Designing a nanobody against a Robertkochia HPt domain-containing protein

The starting design is a nanobody that sits against a largely helical patch of an HPt domain-containing protein from Robertkochia.

Target: MNTTDKTQRVNILKLFEYCLNDRENLKELLELLNERVEEFLASARMYLKAKDRFSIARVSHRLRNSLLMIEARGLLDFLDVIEHECQQLDSIVFLEKLLEDFEAEYRLVQADIQQQMKRLYA

Starting binder: QVQLQESGGGLVQAGGSLRLSCAASGTIFNILAMGWYRQAPGKERELVAGITDGGNTGYADSVKSRFTISRDNAKNTVYLQMNSLKPEDTAVYYCAADDESNNGNLYWGQGTQVTVSS

The predicted pose of the binder on its target:
């Protein structure tokens, strides 16, 4: 992929090179990454109900390195705002909205990943 | 499994001080954070203070400047110094730990009672 796609939300090529261009290994790593994002959403929502801002920040920070591997900049931007809002007095209402927006962007990222995987098989 | 043992709770007059301790034991991979939560009767459990293995801290607004969290990484132990205690600080205080093996979920202690009388 030498041409920038303006609708592209992630770049899986670095991860593909890490897998020595093995499509099955790439698929397995992307599935694991998906599991990590789903675990994050479940944990963050549990901590949100408990009003535990410190734990939301901890799990957000932990997910960050995985998202950097695929250059998921939209998701990374949401994590940055979430971590910042965890330090704010009235954060709980804003954190709920931010997690909803993160999840919506995540679904778009999933679709983009599927499109990029199809191109690798073509 | 990580086990957490709290100590240092008790009865104290308003304006007084207490120091809570919590030691982690059992099967520990790498404790990334420890903290203190509290629960008063009829209320939800709430964060009091947390500290990472790098020393970054977080405090509930209601305890900021009065409480100080610290940890001894070598002993897997966290401390909570509670000064200028108020009756509203009365609660069961729970220790929590984030071990790297537990995917961001916390291990919990059994709790220690802190009672602040007028």
């Amino acid at each position: 992929m030498n041409t920038t796609d303006k609708t592209q939300r992630v770049n899986i090529l670095k991860l593909f090179e890490y897998c020595l261009n093995d499509r099955e290994n790439l698929k397995e790593l992307l599935e694991l990454l998906n599991e990590r994002v789903e675990e994050f959403l479940a944990s963050a929502r549990m901590y949100l109900k408990a009003k535990d801002r410190f734990s939301i920040a901890r799990v957000s920070h932990r997910l960050r390195n995985s998202l950097l591997m695929i250059e998921a900049r939209g998701l990374l931007d949401f994590l940055d705002v979430i971590e910042h809002e965890c330090q704010q007095l009235d954060s709980i209402v804003f954190l709920e909205k931010l997690l909803e927006d993160f999840e919506a962007e995540y679904r778009l990222v999933q679709a983009d990943i599927q499109q990029q995987m199809k191109r690798l098989y073509a | 499994q990580v086990q957490l043992q709290e100590s240092g709770g008790g009865l104290v007059q308003a304006g007084g001080s207490l120091r809570l301790s919590c030691a982690a034991s059992g099967t520990i991979f790498n404790i990334l954070a420890m903290g203190w939560y509290r629960q008063a009767p009829g209320k939800e459990r709430e964060l009091v203070a947390g500290i990472t293995d790098g020393g970054n801290t977080g405090y509930a607004d209601s305890v900021k400047s009065r409480f100080t969290i610290s940890r001894d990484n070598a002993k897997n132990t966290v401390y909570l110094q509670m000064n200028s205690l108020k009756p509203e600080d009365t609660a069961v205080y729970y220790c929590a730990a984030d071990d790297e093996s537990n995917n961001g979920n916390l291990y919990w202690g059994q709790g220690t009672q802190v009672t602040v009388s007028s």

Numbering runs sequentially along each chain, not by an antibody scheme. In the binder's framework, Y37 hydrogen-bonds to target D52 and S55, while L47 rests on target F54. In CDR3, D98 forms salt bridges with target R58 and R62, and the G104 backbone hydrogen-bonds to target Y47. All structures and outcomes here are computed predictions, untested by experiment.

1. Does D98->P strengthen or weaken the complex? It is predicted to weaken it, so the starting design remains the current lead. Proline cannot replace the aspartate's salt bridges to target R58 and R62, and it constrains the backbone. Either could explain why this candidate has no reliable placement.

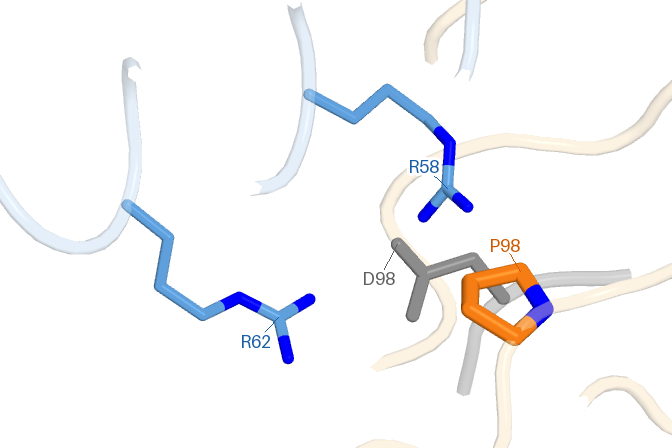
D98->P overlaid on the earlier pose near target R58 and R62, with the old side chain gray, the new orange and the target's residues blue. Throughout, dashed lines are the polar contacts of just the one model drawn; a bond that most other predictions lack is treated as absent in the text.

2. Would N103->G/G104->D bind more tightly or more loosely? More tightly, in the prediction, and both changes carry forward. Binder D104 adds a salt bridge to target R62, a hydrogen bond to target S43 and packing against target V59. The G103 backbone also bonds to that arginine, and binder L106 settles against target R58. An acid plausibly suits this positive patch, though neither change is tested alone.

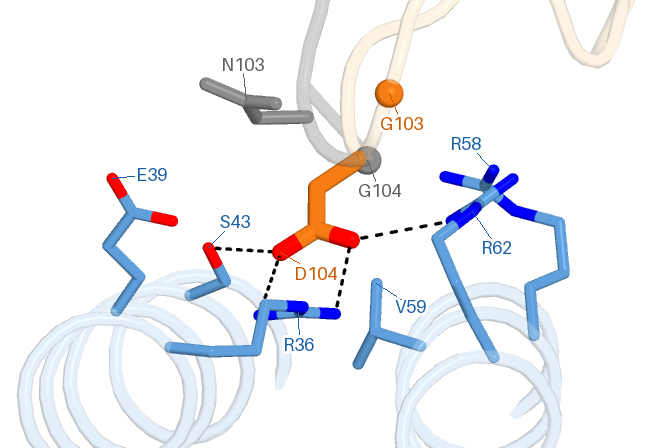
N103->G/G104->D near target S43, R58, V59 and R62.

3. How does D104->E change affinity? The prediction is that it lowers it. Glutamate keeps the hydrogen bond to target S43 but loses the salt bridge to target R62 and approaches the negative target E39. The extra length seems to put the charge in the wrong place.

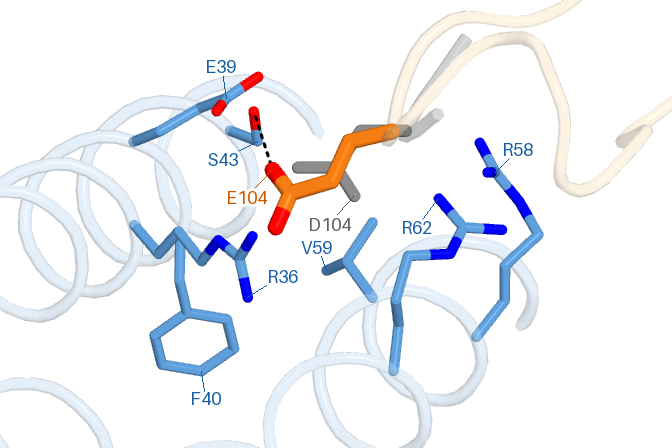
D104->E near target E39, S43 and R62.

4. Does G103->Y/D104->G make the complex stronger or weaker? Weaker, as modelled. Tyrosine lies against target R36 and R62, but the backbone bond from position 103 goes, as do the aspartate's salt bridge and hydrogen bonds. The new packing apparently cannot repay those losses.

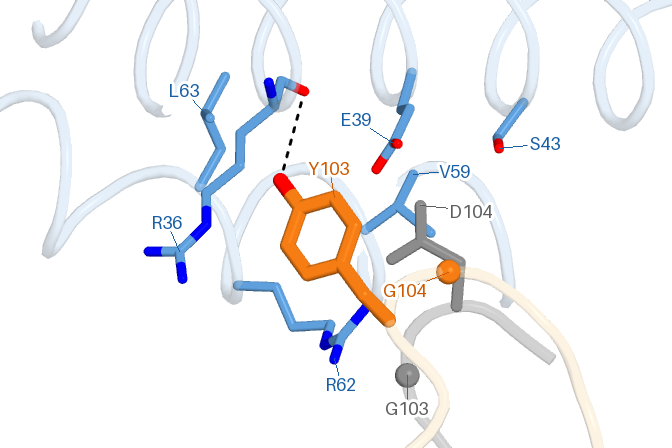
G103->Y/D104->G near target R36, S43 and R62.

5. Is binding tighter or looser with A33->P/L106->P? Far looser, by prediction. In the current lead, A33 touches target F54 and L106 touches target R58. Prolines may distort CDR1 and CDR3, but without a dependable pose we cannot tell which change matters.

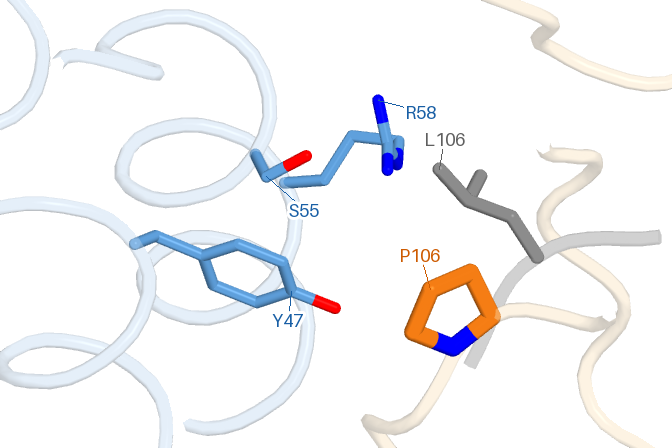
L106->P near target Y47, S55 and R58.

6. What does L32->Q/D104->A/N105->D do to affinity? Predicted affinity falls sharply, and the binder's placement becomes uncertain. Binder L32 and N105 only graze the target, whereas D104 bonds to target S43 and R62. Losing that acid is a reasonable suspect, though unproven.

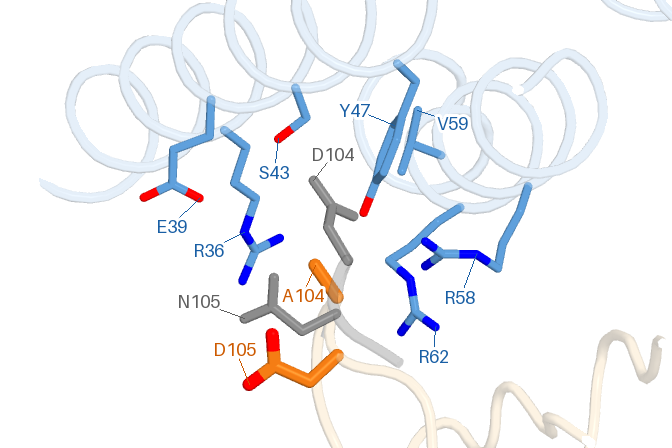
D104->A/N105->D near target S43, Y47, R58 and R62.

7. Will G50->N/D98->W/D104->Q strengthen or weaken the complex? It is expected to weaken it greatly, and no convincing pose emerges. Both acids that pair with target R58 and R62 become neutral, which may outweigh anything happening at position 50, beside target F54.

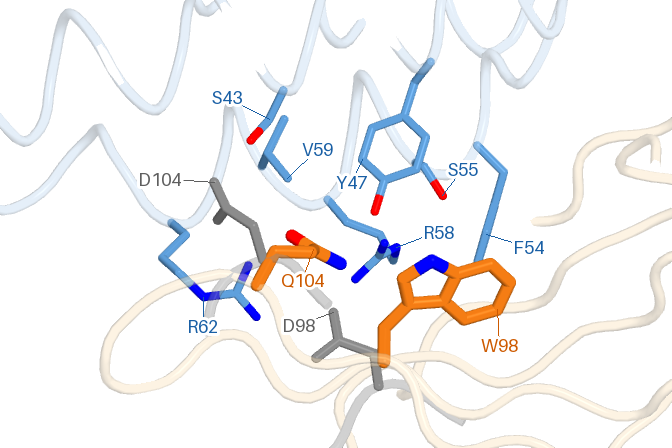
D98->W/D104->Q overlaid on the earlier pose near target F54, R58 and R62.

8. Would L32->W hold the target more tightly or more loosely? More tightly, as computed, making this the current lead. Where leucine merely brushes target R62, the broad CDR1 ring lies against target A57, R58 and H61, probably covering surface that leucine cannot reach. Elsewhere, binder N56 meets target Q87 and binder D61 hydrogen-bonds to the backbone of target D90, although binder D104 lets go of target S43.

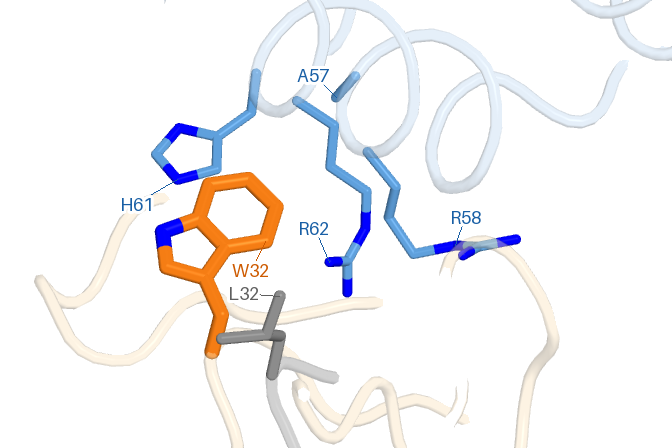
L32->W near target A57, R58, H61 and R62.

9. How does affinity respond to A33->L/G103->K? It drops steeply in the prediction, with no trustworthy pose. Leucine may crowd target F54 where alanine fits, and lysine may disturb glycine's backbone bond to target R62. This candidate cannot separate the two.

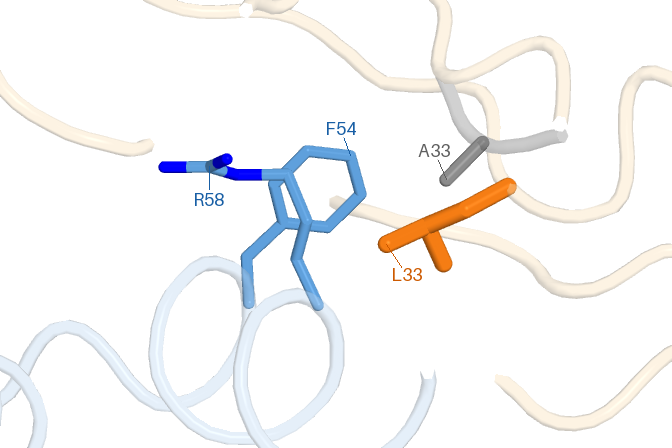
A33->L near target F54 and R58.

10. Is the complex stronger or weaker with G54->S/D98->E/D104->G? Much weaker, as modelled. Binder position 54 makes no lasting contact either way, and E98 keeps the salt bridges to target R58 and R62. However, position 104 stops touching target V59, and hydrogen bonds to target R53, R62 and D90 disappear elsewhere. Keeping those salt bridges is apparently not enough.

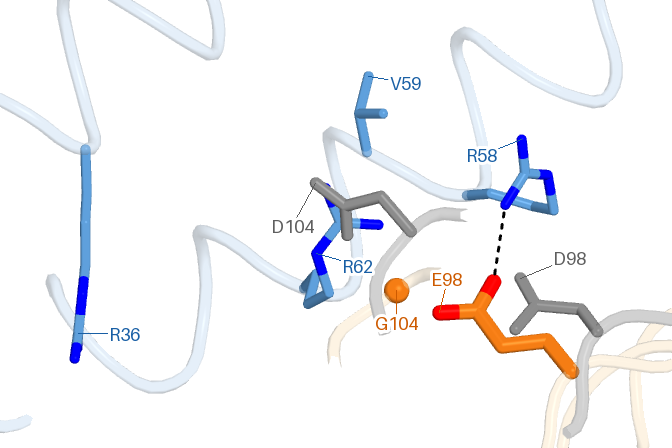
D98->E/D104->G near target R58, V59 and R62.

11. Does W32->Y/G50->M bind more tightly or more loosely than the current lead? More loosely, by prediction. Tyrosine gains a hydrogen bond to target E83 but leaves target A57, while methionine reaches target F54. Binder D61 loses its salt bridge to target R53 and its bond to target D90, which may outweigh the gains.

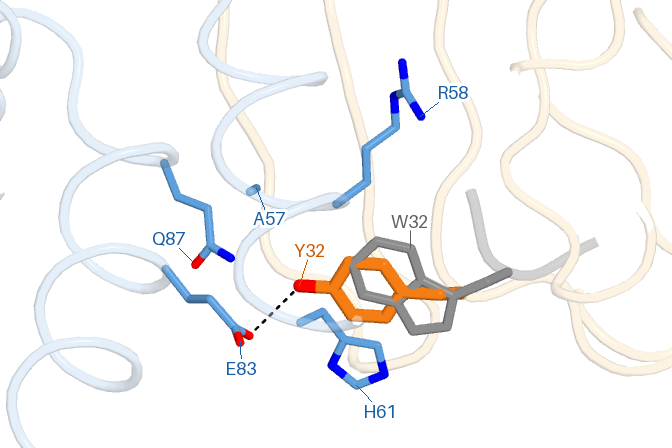
W32->Y near target A57, R58, H61 and E83.

12. How does L106->G affect affinity? Computed affinity falls a long way, and the binder finds no settled position. Glycine removes the side chain that leans on target R58 and adds flexibility, so the leucine may both provide contact and steady CDR3.

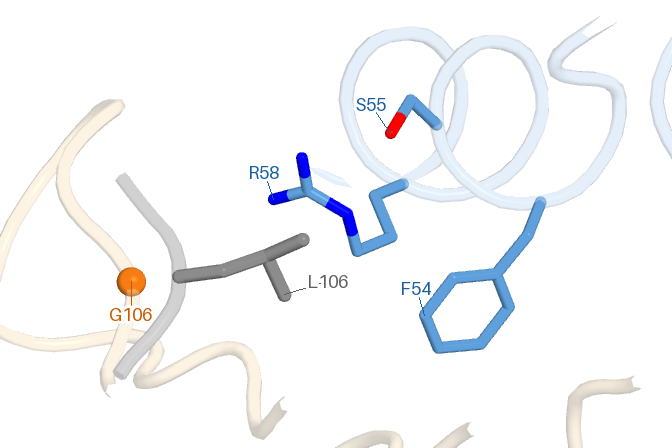
L106->G overlaid on the earlier pose near target F54, S55 and R58.

13. Does G35->W/T57->N/D98->M strengthen or weaken binding? It weakens predicted binding severely. The binder shifts, with W35 against target F54 and Q87 and N57 making little contact. Methionine cannot form the salt bridges to target R58 and R62, and binder Y37 parts from target D52. The new contacts seem a poor trade for the old ones.

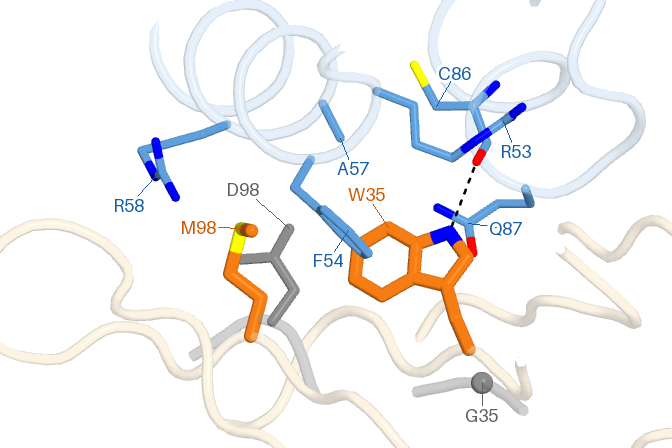
G35->W/D98->M near target F54, R58 and Q87, with the old binder overlaid on the new pose.

14. Should we expect tighter or looser binding from Y59->F/D104->E/L106->G? Far looser, according to the prediction, with no reliable pose. Binder Y59 bonds to target R53 through its backbone, which phenylalanine could also do. The other two changes have each hurt alone, making them likelier causes.

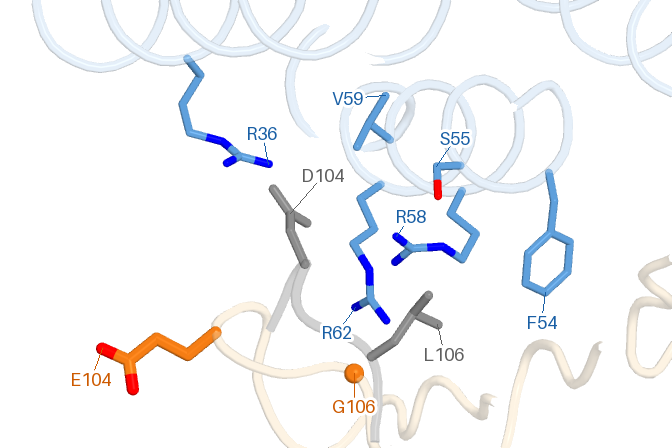
D104->E/L106->G overlaid on the earlier pose near target R58, V59 and R62.

15. What happens to affinity with L106->F? It is predicted to fall greatly. Phenylalanine still touches target R58 and adds target F54, and the binder's D99 backbone gains a bond to target R62, while binder D61 loses its bond to target D90. These contacts do not explain so large a drop.

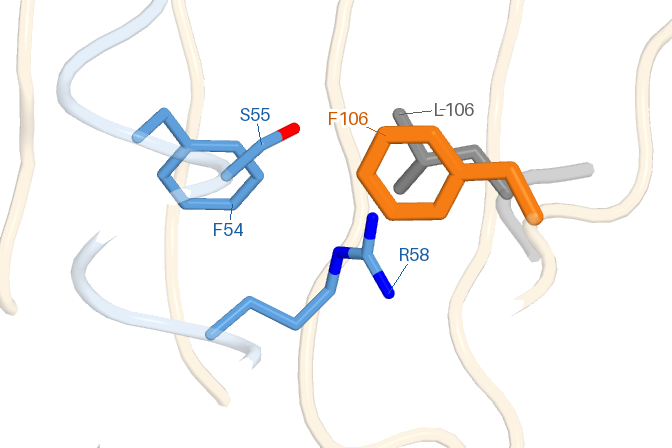
L106->F near target F54, S55 and R58.

16. Does G58->S/D99->S/G103->K strengthen or weaken the complex? It strengthens the modelled complex greatly and becomes the current lead. In CDR2, S58 lies against target F54 and hydrogen-bonds to the backbone of target C86, which glycine hardly reaches. Binder S99 and K103 only skim target R62, but the binder's S101 backbone now bonds to it, and binder D104 engages target Y47. S58 offers the most direct explanation, yet the credit belongs to the set. Evidently K103 is tolerable here, which casts suspicion on A33->L in candidate 9.

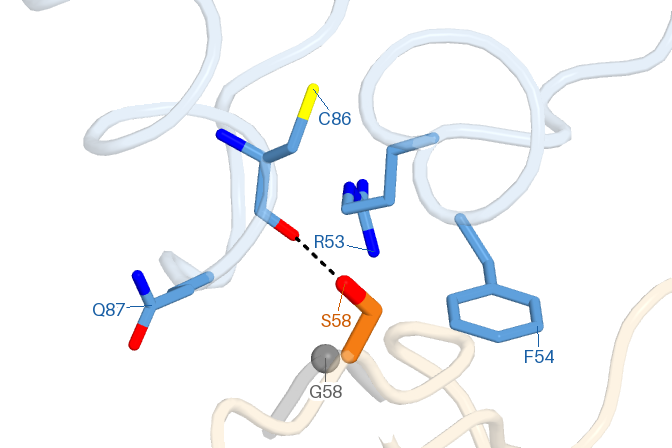
G58->S near target R53, F54, C86 and Q87.

17. Would S58->I/K103->G bind more tightly or more loosely? Neither: it is predicted to bind about as well, so the current lead stays. Isoleucine exchanges serine's hydrogen bond for wider packing across target R53, F54, C86 and Q87. Binder G103 regains its backbone bond to target R62 as binder S101 loses its own, and binder D104 leaves target Y47. The trades appear to cancel.

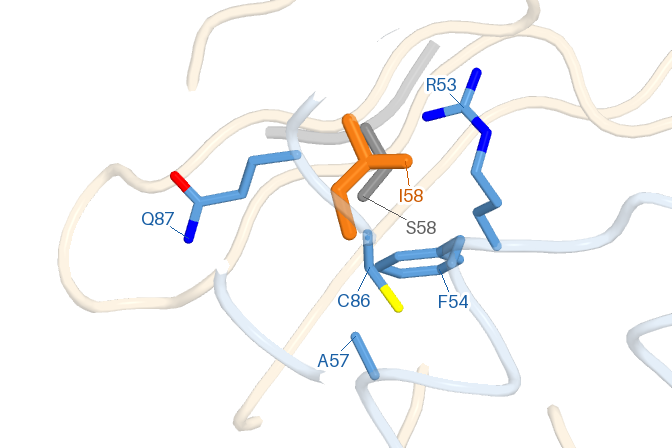
S58->I near target R53, F54, C86 and Q87.

Candidate 16 is the best overall, with a confidently modelled interface and far better predicted binding than the start. It carries L32->W/G58->S/D99->S/N103->K/G104->D.

Final binder: QVQLQESGGGLVQAGGSLRLSCAASGTIFNIWAMGWYRQAPGKERELVAGITDGGNTSYADSVKSRFTISRDNAKNTVYLQMNSLKPEDTAVYYCAADSESNKDNLYWGQGTQVTVSS

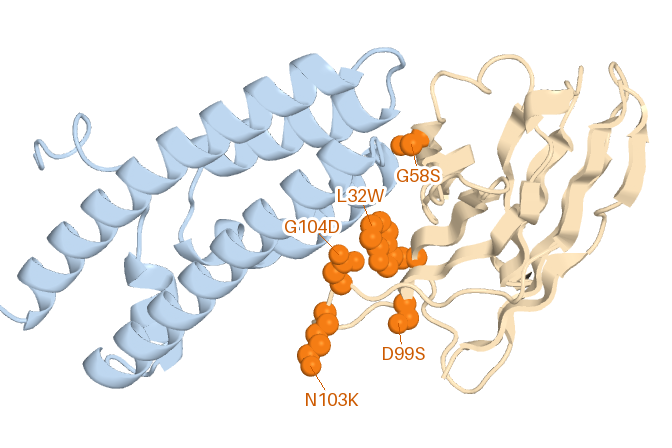
The final complex, with the target pale blue, the binder pale orange and side chains that differ from the start as orange spheres.

What, then, does this target want? The predictions favor aspartates at binder positions 98 and 104 to pair with target R58 and R62, a broad tryptophan at 32 against target R58 and H61, and leucine at 106 beside target R58. Around target F54, they favor keeping the binder's small A33 and hydrophobic L47. Binder position 58 can offer either serine's hydrogen bond or isoleucine's packing, each seen only alongside other changes. The framework contributes too, with Y37 bonding to target D52 and S55, and D61 to target R53 and D90.

The predictions argue against proline at binder position 98, the longer glutamate at 104, and either glycine or phenylalanine at 106. Every combination that removes one of those two aspartates also fares worse, even when it adds packing elsewhere.